# Substitutions in a minibinder against a Desulfofustis CULT domain

The target was a CULT domain-containing protein from Desulfofustis, possibly just one domain of it.

Target sequence: MPATVLSETGDGLLLREHDADHGGGDVVVAIDDSDEQEQKGERALRCRQCNAPITTMKERTSRGGQHRHTMFNPAGIVYEIGCFNQAPGCVAPGAASGEFSWFAGYSWRVAFCSLCLEHLGWYFSGGEAAFFGLIVNRLTAD

Starting binder sequence: QKEKESAEEMIEALKDLMRFLQKLDMELIENGEDDEKIEIVDKLFDITFEFFEKLLKENGLWQDYFF

Predicted complex (target, then binder):
């Protein structure tokens, strides 16, 4: 059934990373196949623009002692972000940048919805443990 | 003002192209197409993103858009 295909194609996860050749990039769909997913009663967090599954509540994590952060970019734009260990519904293309990073020791890449390319946040890497900072008002819960 | 509107139109067109390429990539994988077609589409996406990023930087929109 096409549902199986969604797991391979809808993930879009890291296919477009700077490894560029995408040799190992079968996209991850962690949505519907394991006890861990079903066990949470865990809500999917979806792209508000297109309703694609982005991550789940079990992926929530903290950085700097808190899950949610209110952040300003250099232009004064305010974002409220939540920290997530993984966001299979995102793609984070391009090279990582350390400029203006909100988290010491981390570089960032812009993260987009893998289906509609809405800007959903950033993928932070280079620090102790990589994570996604997702703009909470661009997600909706089931 | 006219240049800003034209740049915004170009930015939207590049986003549309990237969405199309992502959709095409997923369809090719789903249909079991050969790896060469998929690789070409992936490269096109990467090139398109490079141009998108450059356009944002040239027009002072990078930080407003991403940071």

Every structure here, and every gain, loss or draw, was estimated by computation rather than measured.

## E30D

The first design, E30D, scored level with the starting binder. Position 30 lay in the binder's first helix, and neither glutamate nor aspartate kept up any contact with the target from there. The substitution shortened the side chain by one carbon and kept its negative charge, so the target presumably had little to notice. The starting binder remained the working design, the one on which the next substitution was made.

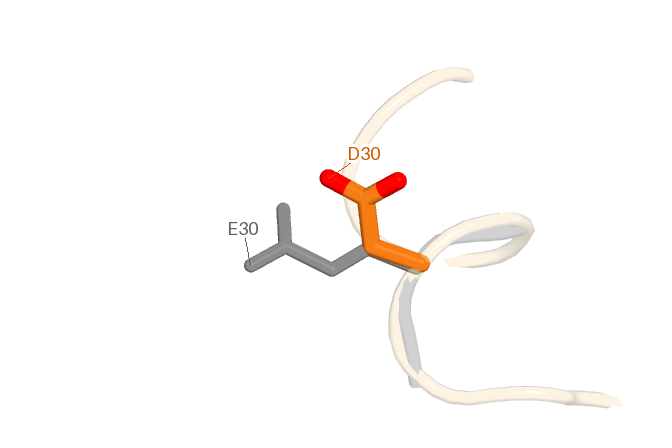
E30D with the old binder laid onto the new pose, the old side chain in gray and the new in orange; target residues, blue in the close-ups, are too distant to appear here. Dashes in these pictures mark polar contacts in a single prediction; the text counts only contacts that most of the models share.

## D64L

D64L brought a predicted gain. Asp64, in the binder's third helix, had made no lasting contact with the target, and the leucine only grazed the target's Tyr79. Removing a charge beside an aromatic surface may have helped, and leucine generally suits a helix better than aspartate does, but so light a touch did not really explain the result. We carried Leu64 forward in the new working design.

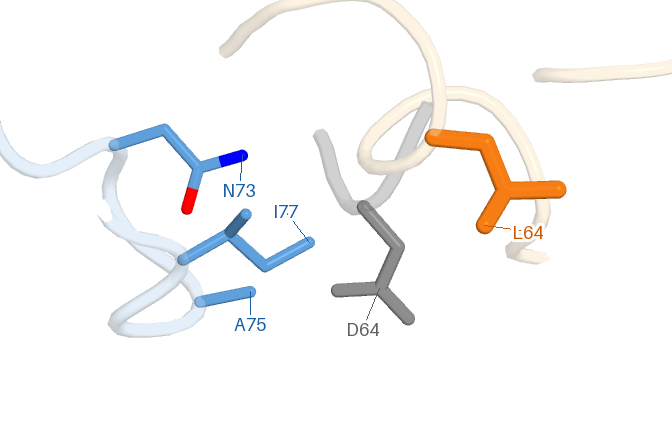
D64L, shown with the target's Asn73, Ala75 and Ile77.

## Y65S

Next door, Y65S scored about the same as the working design. The binder's Tyr65 had formed a backbone hydrogen bond with the target's His119. Serine merely brushed His119 and Tyr79, and farther away the binder's Met18 lost contact with the target's Leu117. In this pose, the tyrosine ring apparently contributed little that a small side chain could not make up for. Tyr65 stayed.

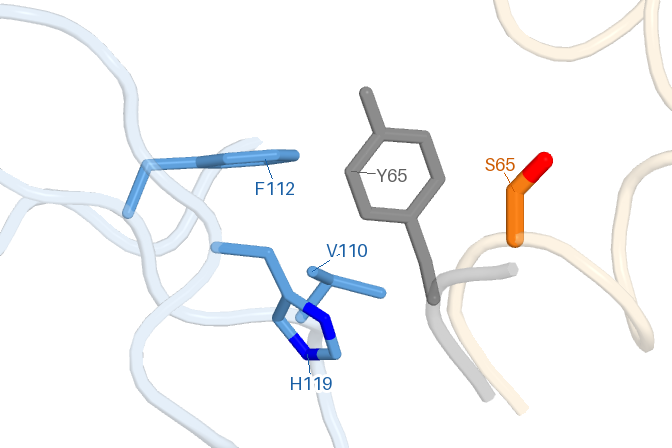
Y65S beside the target's Val110, Phe112 and His119.

## F66I

F66I produced no clear gain or loss. In the binder's terminal loop, Phe66 had rested against the target's Val110. Isoleucine lay against Pro74 and Trp108 instead, with a backbone hydrogen bond to Asn73.

The neighbors rearranged too. The binder's Leu64 gained a backbone hydrogen bond to the target's Tyr79, while its Tyr65 lost the one to His119. The binder's Phe67 left the target's Phe100 and met Met71 and Phe103. This suggested that the tail could settle on the hydrophobic surface in more than one way, with the exchanges roughly cancelling. We kept Phe66.

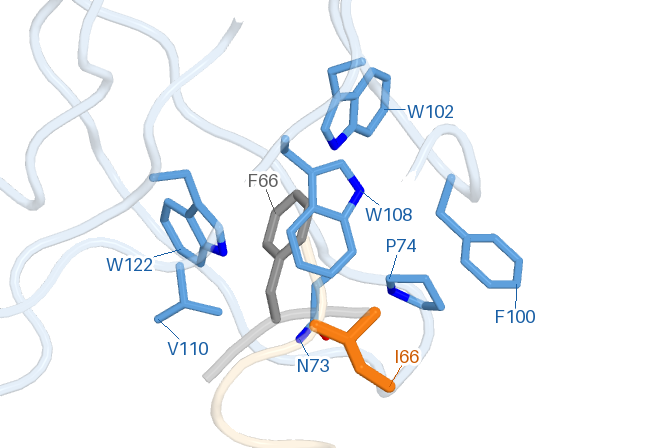
F66I among the target's Asn73, Pro74, Phe100, Trp102, Trp108, Val110 and Trp122.

## Q22D

With Q22D came a large predicted loss. Gln22, in the binder's first helix, had been only lightly in touch with the target's Val91 and Ser114. With aspartate, the complex could not be modelled reliably, so there were no new contacts to read. One plausible inference was that the site tolerated a negative charge poorly, since a carboxylate near valine could lose its water without finding a partner in return. Even a lightly engaged position could be sensitive to what occupied it. Gln22 was retained.

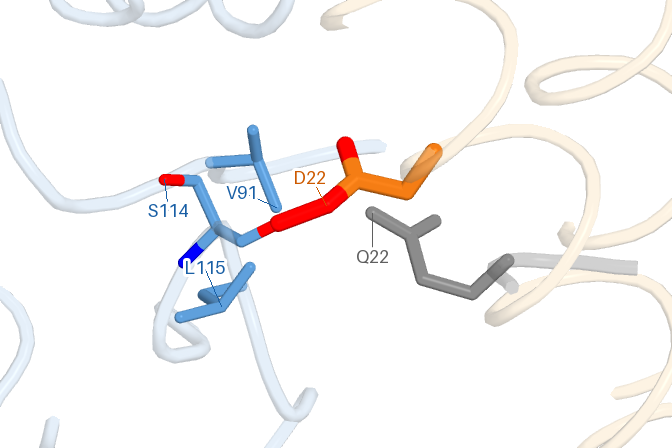
Q22D with the target's Val91, Ser114 and Leu115.

## D46E

The D46E design scored above the working design. In the binder's second helix, Asp46 had had no persistent partner on the target. Glutamate lay against the target's Pro93 and formed a hydrogen bond to the backbone of Gly94, although the binder's Met18 lost its contact with Leu117.

Because the charge was unchanged, reach was the likely explanation. One more carbon could provide some surface for the proline ring and bring the carboxylate close enough to accept a backbone hydrogen bond. Glu46 joined Leu64 in the working design.

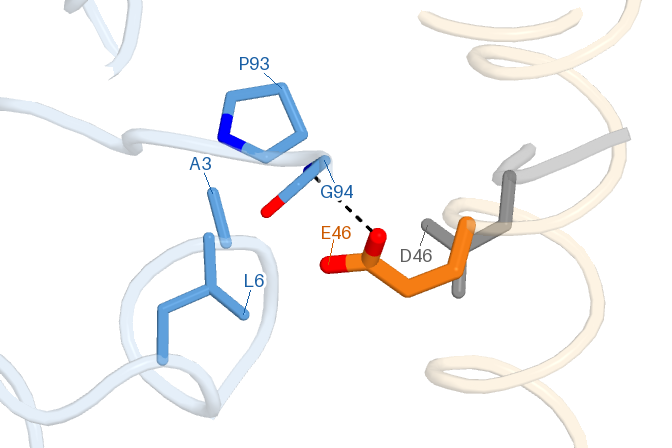
D46E near the target's Ala3, Leu6, Pro93 and Gly94.

## E46I

At the same position, E46I scored below the working design. Isoleucine only skimmed the target's Pro93 and Gly94, giving up both the close fit and the hydrogen bond of glutamate. Its branched hydrocarbon side chain had no group with which to accept that bond. Taken together, the variants suggested that this spot rewarded length and a polar tip in combination: aspartate lacked the length, and isoleucine lacked the tip. Glu46 stayed in place.

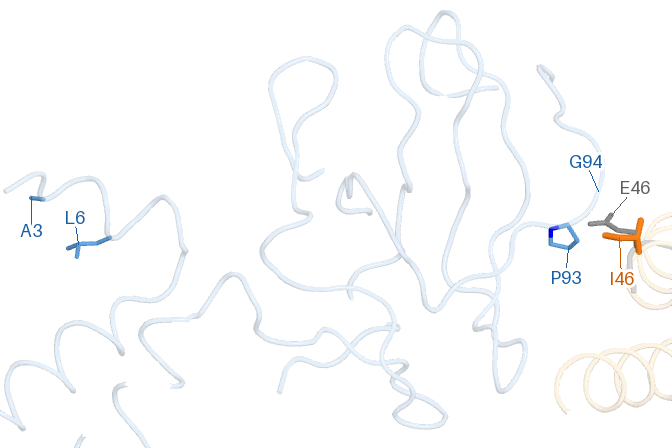
E46I near the target's Ala3, Leu6, Pro93 and Gly94.

## F49L

F49L scored far below the working design. Phe49, a turn farther along the binder's second helix, had covered the target's Pro93, Gly94 and Phe112. The leucine design yielded no dependable placement on the target.

Both side chains are hydrophobic, so size and shape probably made the difference. A flat aromatic ring can lie over a proline, approach the exposed backbone of a glycine and meet another ring, whereas leucine is smaller and branched. We kept Phe49.

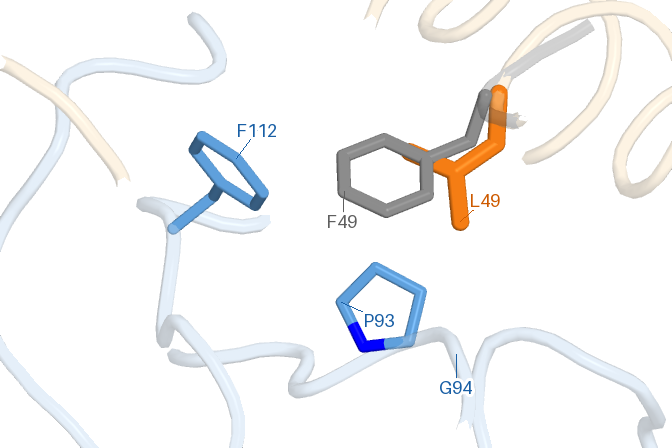
F49L facing the target's Pro93, Gly94 and Phe112.

## D42W

The D42W design came out about even with the working design. Asp42, also in the binder's second helix, had not engaged the target in any consistent way. Tryptophan reached the target's Arg16, Val91 and Pro93, all reasonable partners for a large aromatic ring. The contacts did not explain why this brought no benefit, but they did show that covering more of the target was no guarantee of a predicted gain. The substitution was not kept.

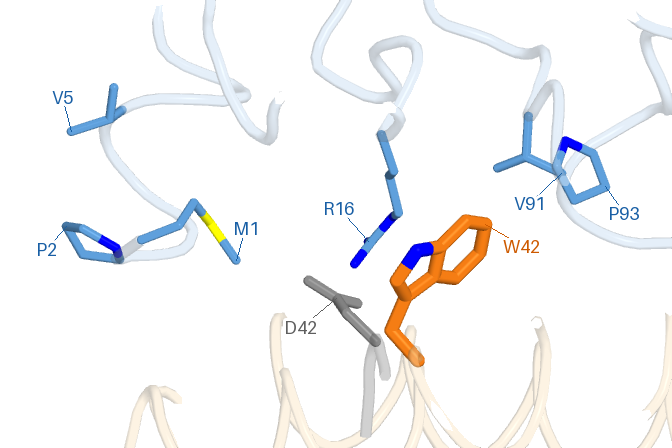
D42W with the target's Met1, Pro2, Val5, Arg16, Val91 and Pro93.

## K15L + F67P

Made together, K15L + F67P gave a large predicted gain. In the binder's first helix, position 15 only grazed the target's Leu117, whether it held lysine or leucine. At the end of the binder, Phe67 had sat against the target's Phe100, Trp102, Trp108 and Trp122. Proline gave up Phe100 but kept all three tryptophans.

Elsewhere, the binder's Met18 regained the target's Leu117, its Phe45 reached Val91, and its Gln63 met Ala75. The binder's Phe66 left the target's Val110 and Phe112. The binder's Tyr65 lost its backbone hydrogen bond to His119, and in the new pose it lay against Val110, Phe112 and His119, with a backbone hydrogen bond to Trp122.

Proline's compact, rigid ring often fits well among tryptophans, and it may have reseated the tail. Leucine may also have helped, by favoring the helix or removing a charge near the target's Leu117. Neither substitution was tried alone, so the credit belonged to the pair, and both entered the working design.

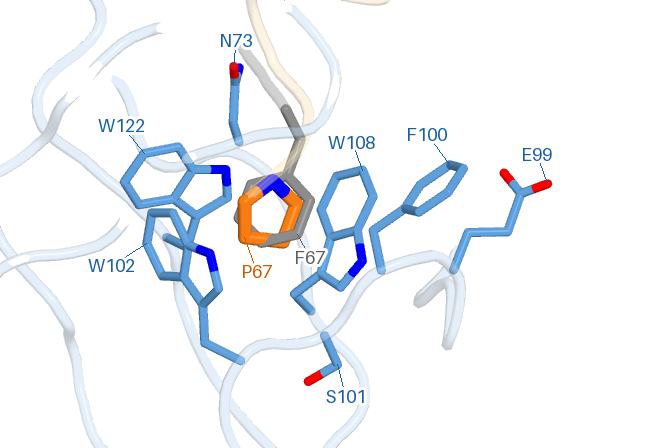
F67P, with the old binder laid onto the new pose, among the target's Asn73, Glu99, Phe100, Ser101, Trp102, Trp108 and Trp122.

## L44K + Q63K

L44K + Q63K left the predicted standing essentially unchanged. Position 44, in the binder's second helix, stayed clear of the target as either leucine or lysine. In the third helix, Lys63 did what Gln63 had done, touching the target's Ala75 and making a backbone hydrogen bond to Asn73. The added positive charges thus found no new partners, and neither substitution was adopted.

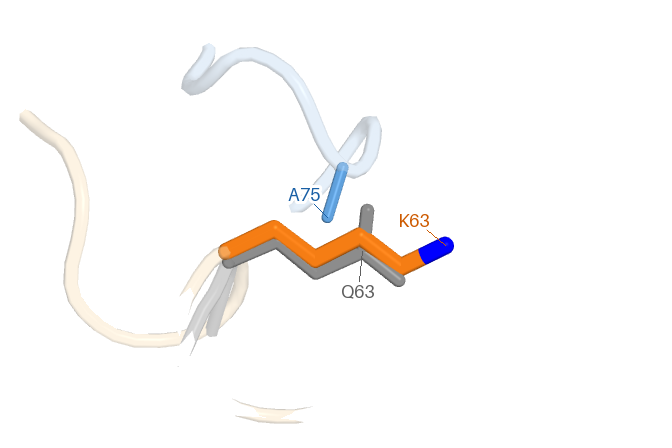
Q63K, from the L44K + Q63K design, beside the target's Ala75.

## R19N

R19N led to a predicted loss. From the binder's first helix, Arg19 had stretched along the target's Cys116 and Leu117 and formed a hydrogen bond to the backbone of Cys116. Asparagine bonded to the backbone of Leu115 instead and made neither of the nonpolar contacts. The binder's Phe45 also came away from the target's Val91 and Leu117.

One hydrogen bond was evidently not interchangeable with another. Arginine offers a long stem as well as a hydrogen-bonding tip, and that stem probably helped seat the binder against this target loop. Arg19 was retained.

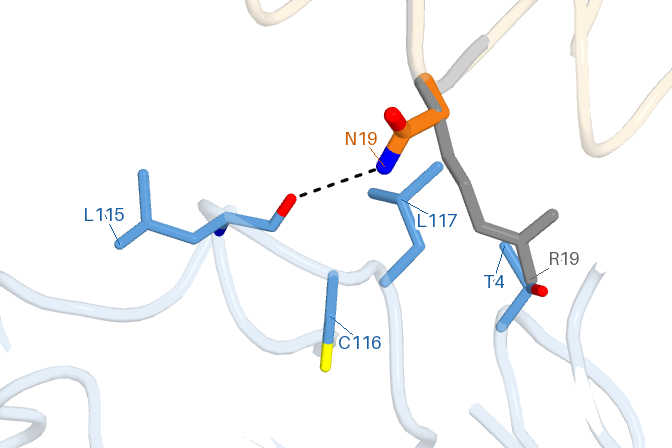
R19N, with the old binder laid onto the new pose, near the target's Thr4, Leu115, Cys116 and Leu117.

## Q22S

Q22S scored on a par with the working design. By now, the binder's Gln22 was leaning on the target's Ser114 and forming a hydrogen bond to its backbone. Serine kept the bond and lost the rest of the contact. Since a short, neutral side chain was tolerated, the earlier loss with aspartate seemed more likely to reflect charge than length, although that test used a different working design. We stayed with Gln22.

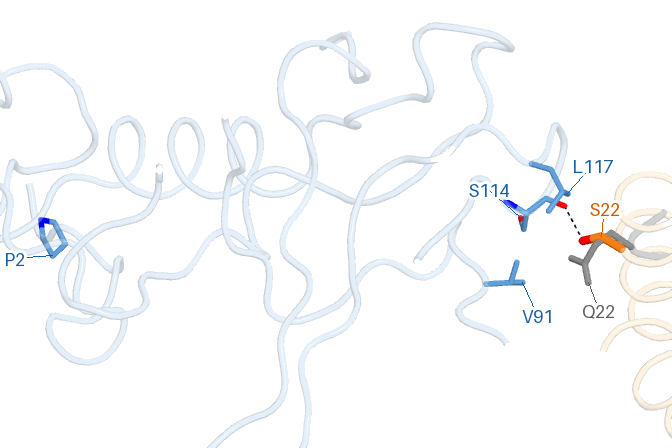
Q22S with the target's Pro2, Val91, Ser114 and Leu117.

## M10E + Q63K

For M10E + Q63K, the prediction was another draw. Position 10, in the binder's first helix, had no sustained contact with the target before or after. Lys63 again preserved the contact with the target's Ala75 and the backbone hydrogen bond to Asn73. With the interactions at both positions unaltered, the result was easy to understand, and the working design stood.

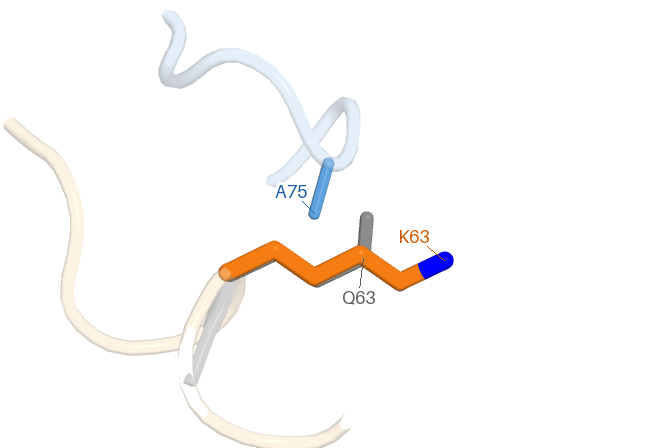
Q63K, from the M10E + Q63K design, next to the target's Ala75.

## Q63K

On its own, Q63K scored neither clearly above nor clearly below the working design. The binder's contacts with the target's Asn73 and Ala75 were once more the same. A main-chain hydrogen bond does not require a particular side chain, and either glutamine or lysine can offer a few carbons to an alanine. This result also made it unlikely that the two paired designs had concealed opposing effects. Gln63 remained.

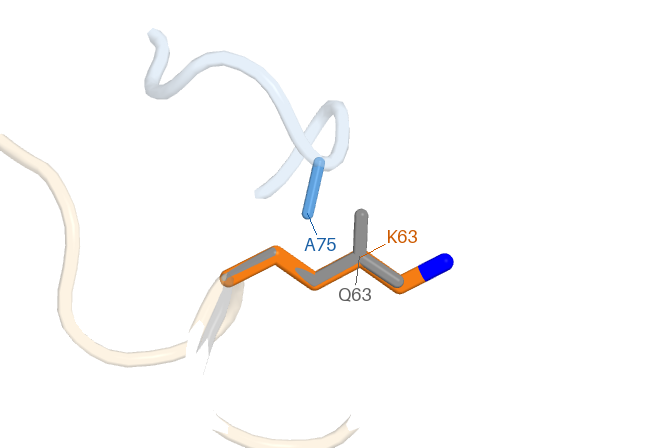
The single substitution Q63K with the target's Ala75.

## I38L

I38L made no appreciable predicted difference. Ile38, in the binder's second helix, had just brushed the target's Met1, and leucine lost even that. The binder's Phe45 also slipped off the target's Val91. Both contacts seemed dispensable in this design, and we kept isoleucine.

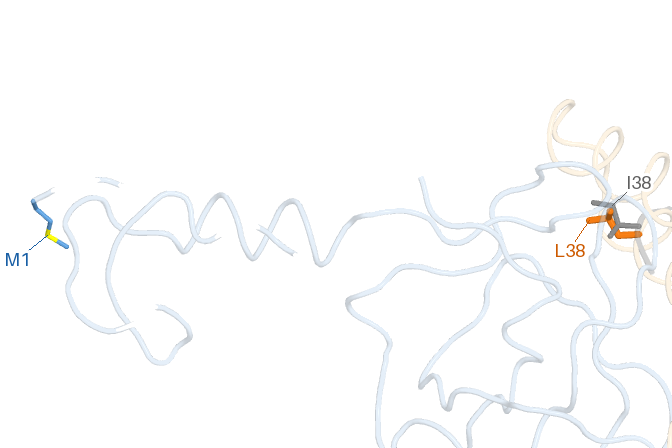
I38L near the target's Met1.

## Y65R

The Y65R design fell far below the working design. The binder's Tyr65 had been nestled against the target's Val110, Phe112 and His119, with a backbone hydrogen bond to Trp122. Arginine retained His119 and the bond but lost Val110 and Phe112. The binder's Leu64 picked up the target's Ile77, while its Phe45 lost Val91, its Trp62 lost Trp108, and its Gln63 lost Ala75.

A flexible, charged side chain was probably a poor replacement for a ring on this hydrophobic patch. Serine had been tolerated earlier, but at that stage the binder's Phe66 had been covering Val110. After the tail rearranged, Tyr65 appeared to have inherited the job. It stayed in the working design.

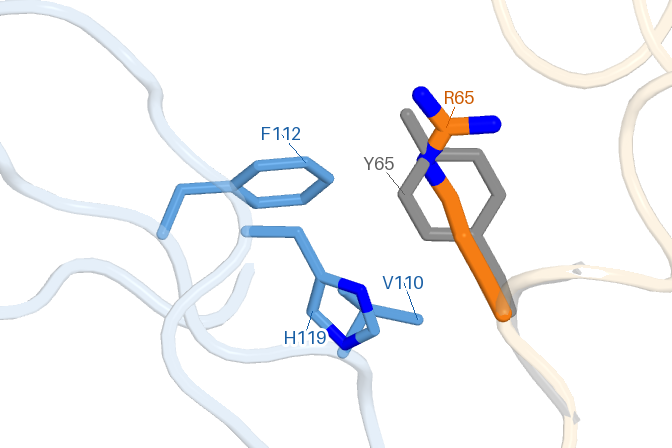
Y65R against the target's Val110, Phe112 and His119.

## Y65A

Y65A also resulted in a large predicted loss. Alanine kept the backbone hydrogen bond to the target's Trp122 but reached none of Val110, Phe112 or His119. The binder's Phe45 lost the target's Val91, and its Trp62 lost Val110. Since alanine added no charge, the missing ring was the simplest explanation common to this design and the arginine one. A position that had once accepted a small residue apparently depended on its ring in the new pose, and Tyr65 was kept.

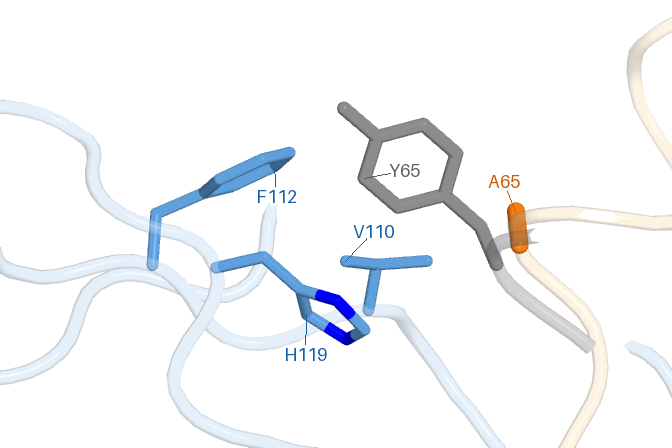
Y65A against the target's Val110, Phe112 and His119.

## What the target wanted from a binder

The best design overall carried K15L + D46E + D64L + F67P. It scored far above the starting binder, and its interface was predicted with confidence.

Final binder sequence: QKEKESAEEMIEALLDLMRFLQKLDMELIENGEDDEKIEIVDKLFEITFEFFEKLLKENGLWQLYFP

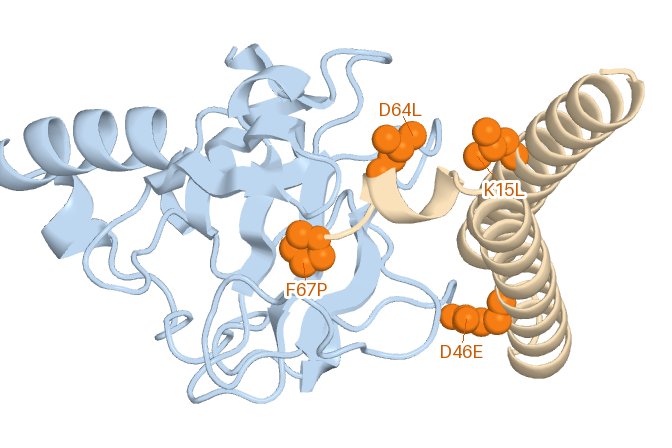
The whole final complex, with the target in pale blue, the binder in pale orange and the side chains that differ from the start as orange spheres.

The predictions favored aromatic rings at binder positions 49 and 65: phenylalanine over the target's Pro93, Gly94 and Phe112, and tyrosine against Val110, Phe112 and His119. They also favored long side chains with tips that could bond to the target's loop backbone, namely Arg19 at Cys116 and Glu46 at Gly94. Binder position 22, beside the target's Ser114, accepted a neutral polar residue, either glutamine or serine.

In the binder's tail, the favored arrangement put Pro67 among the target's Trp102, Trp108 and Trp122, although its benefit was seen only together with Leu15. Leucine was preferred to aspartate at position 64, and backbone hydrogen bonds from binder residues 63 to 66 lined this stretch. The binder's Met18, Met26, Phe45, Trp62 and Phe66 supplied further hydrophobic contact, though of these only Phe66 was ever substituted.

The predictions argued against aspartate at binder position 22, a short replacement for Arg19, isoleucine in place of Glu46, and giving up the ring at 49 or, once the tail had reseated, at 65. The substitutions tried at binder positions 10, 30, 38, 42, 44 and 63 made little predicted difference.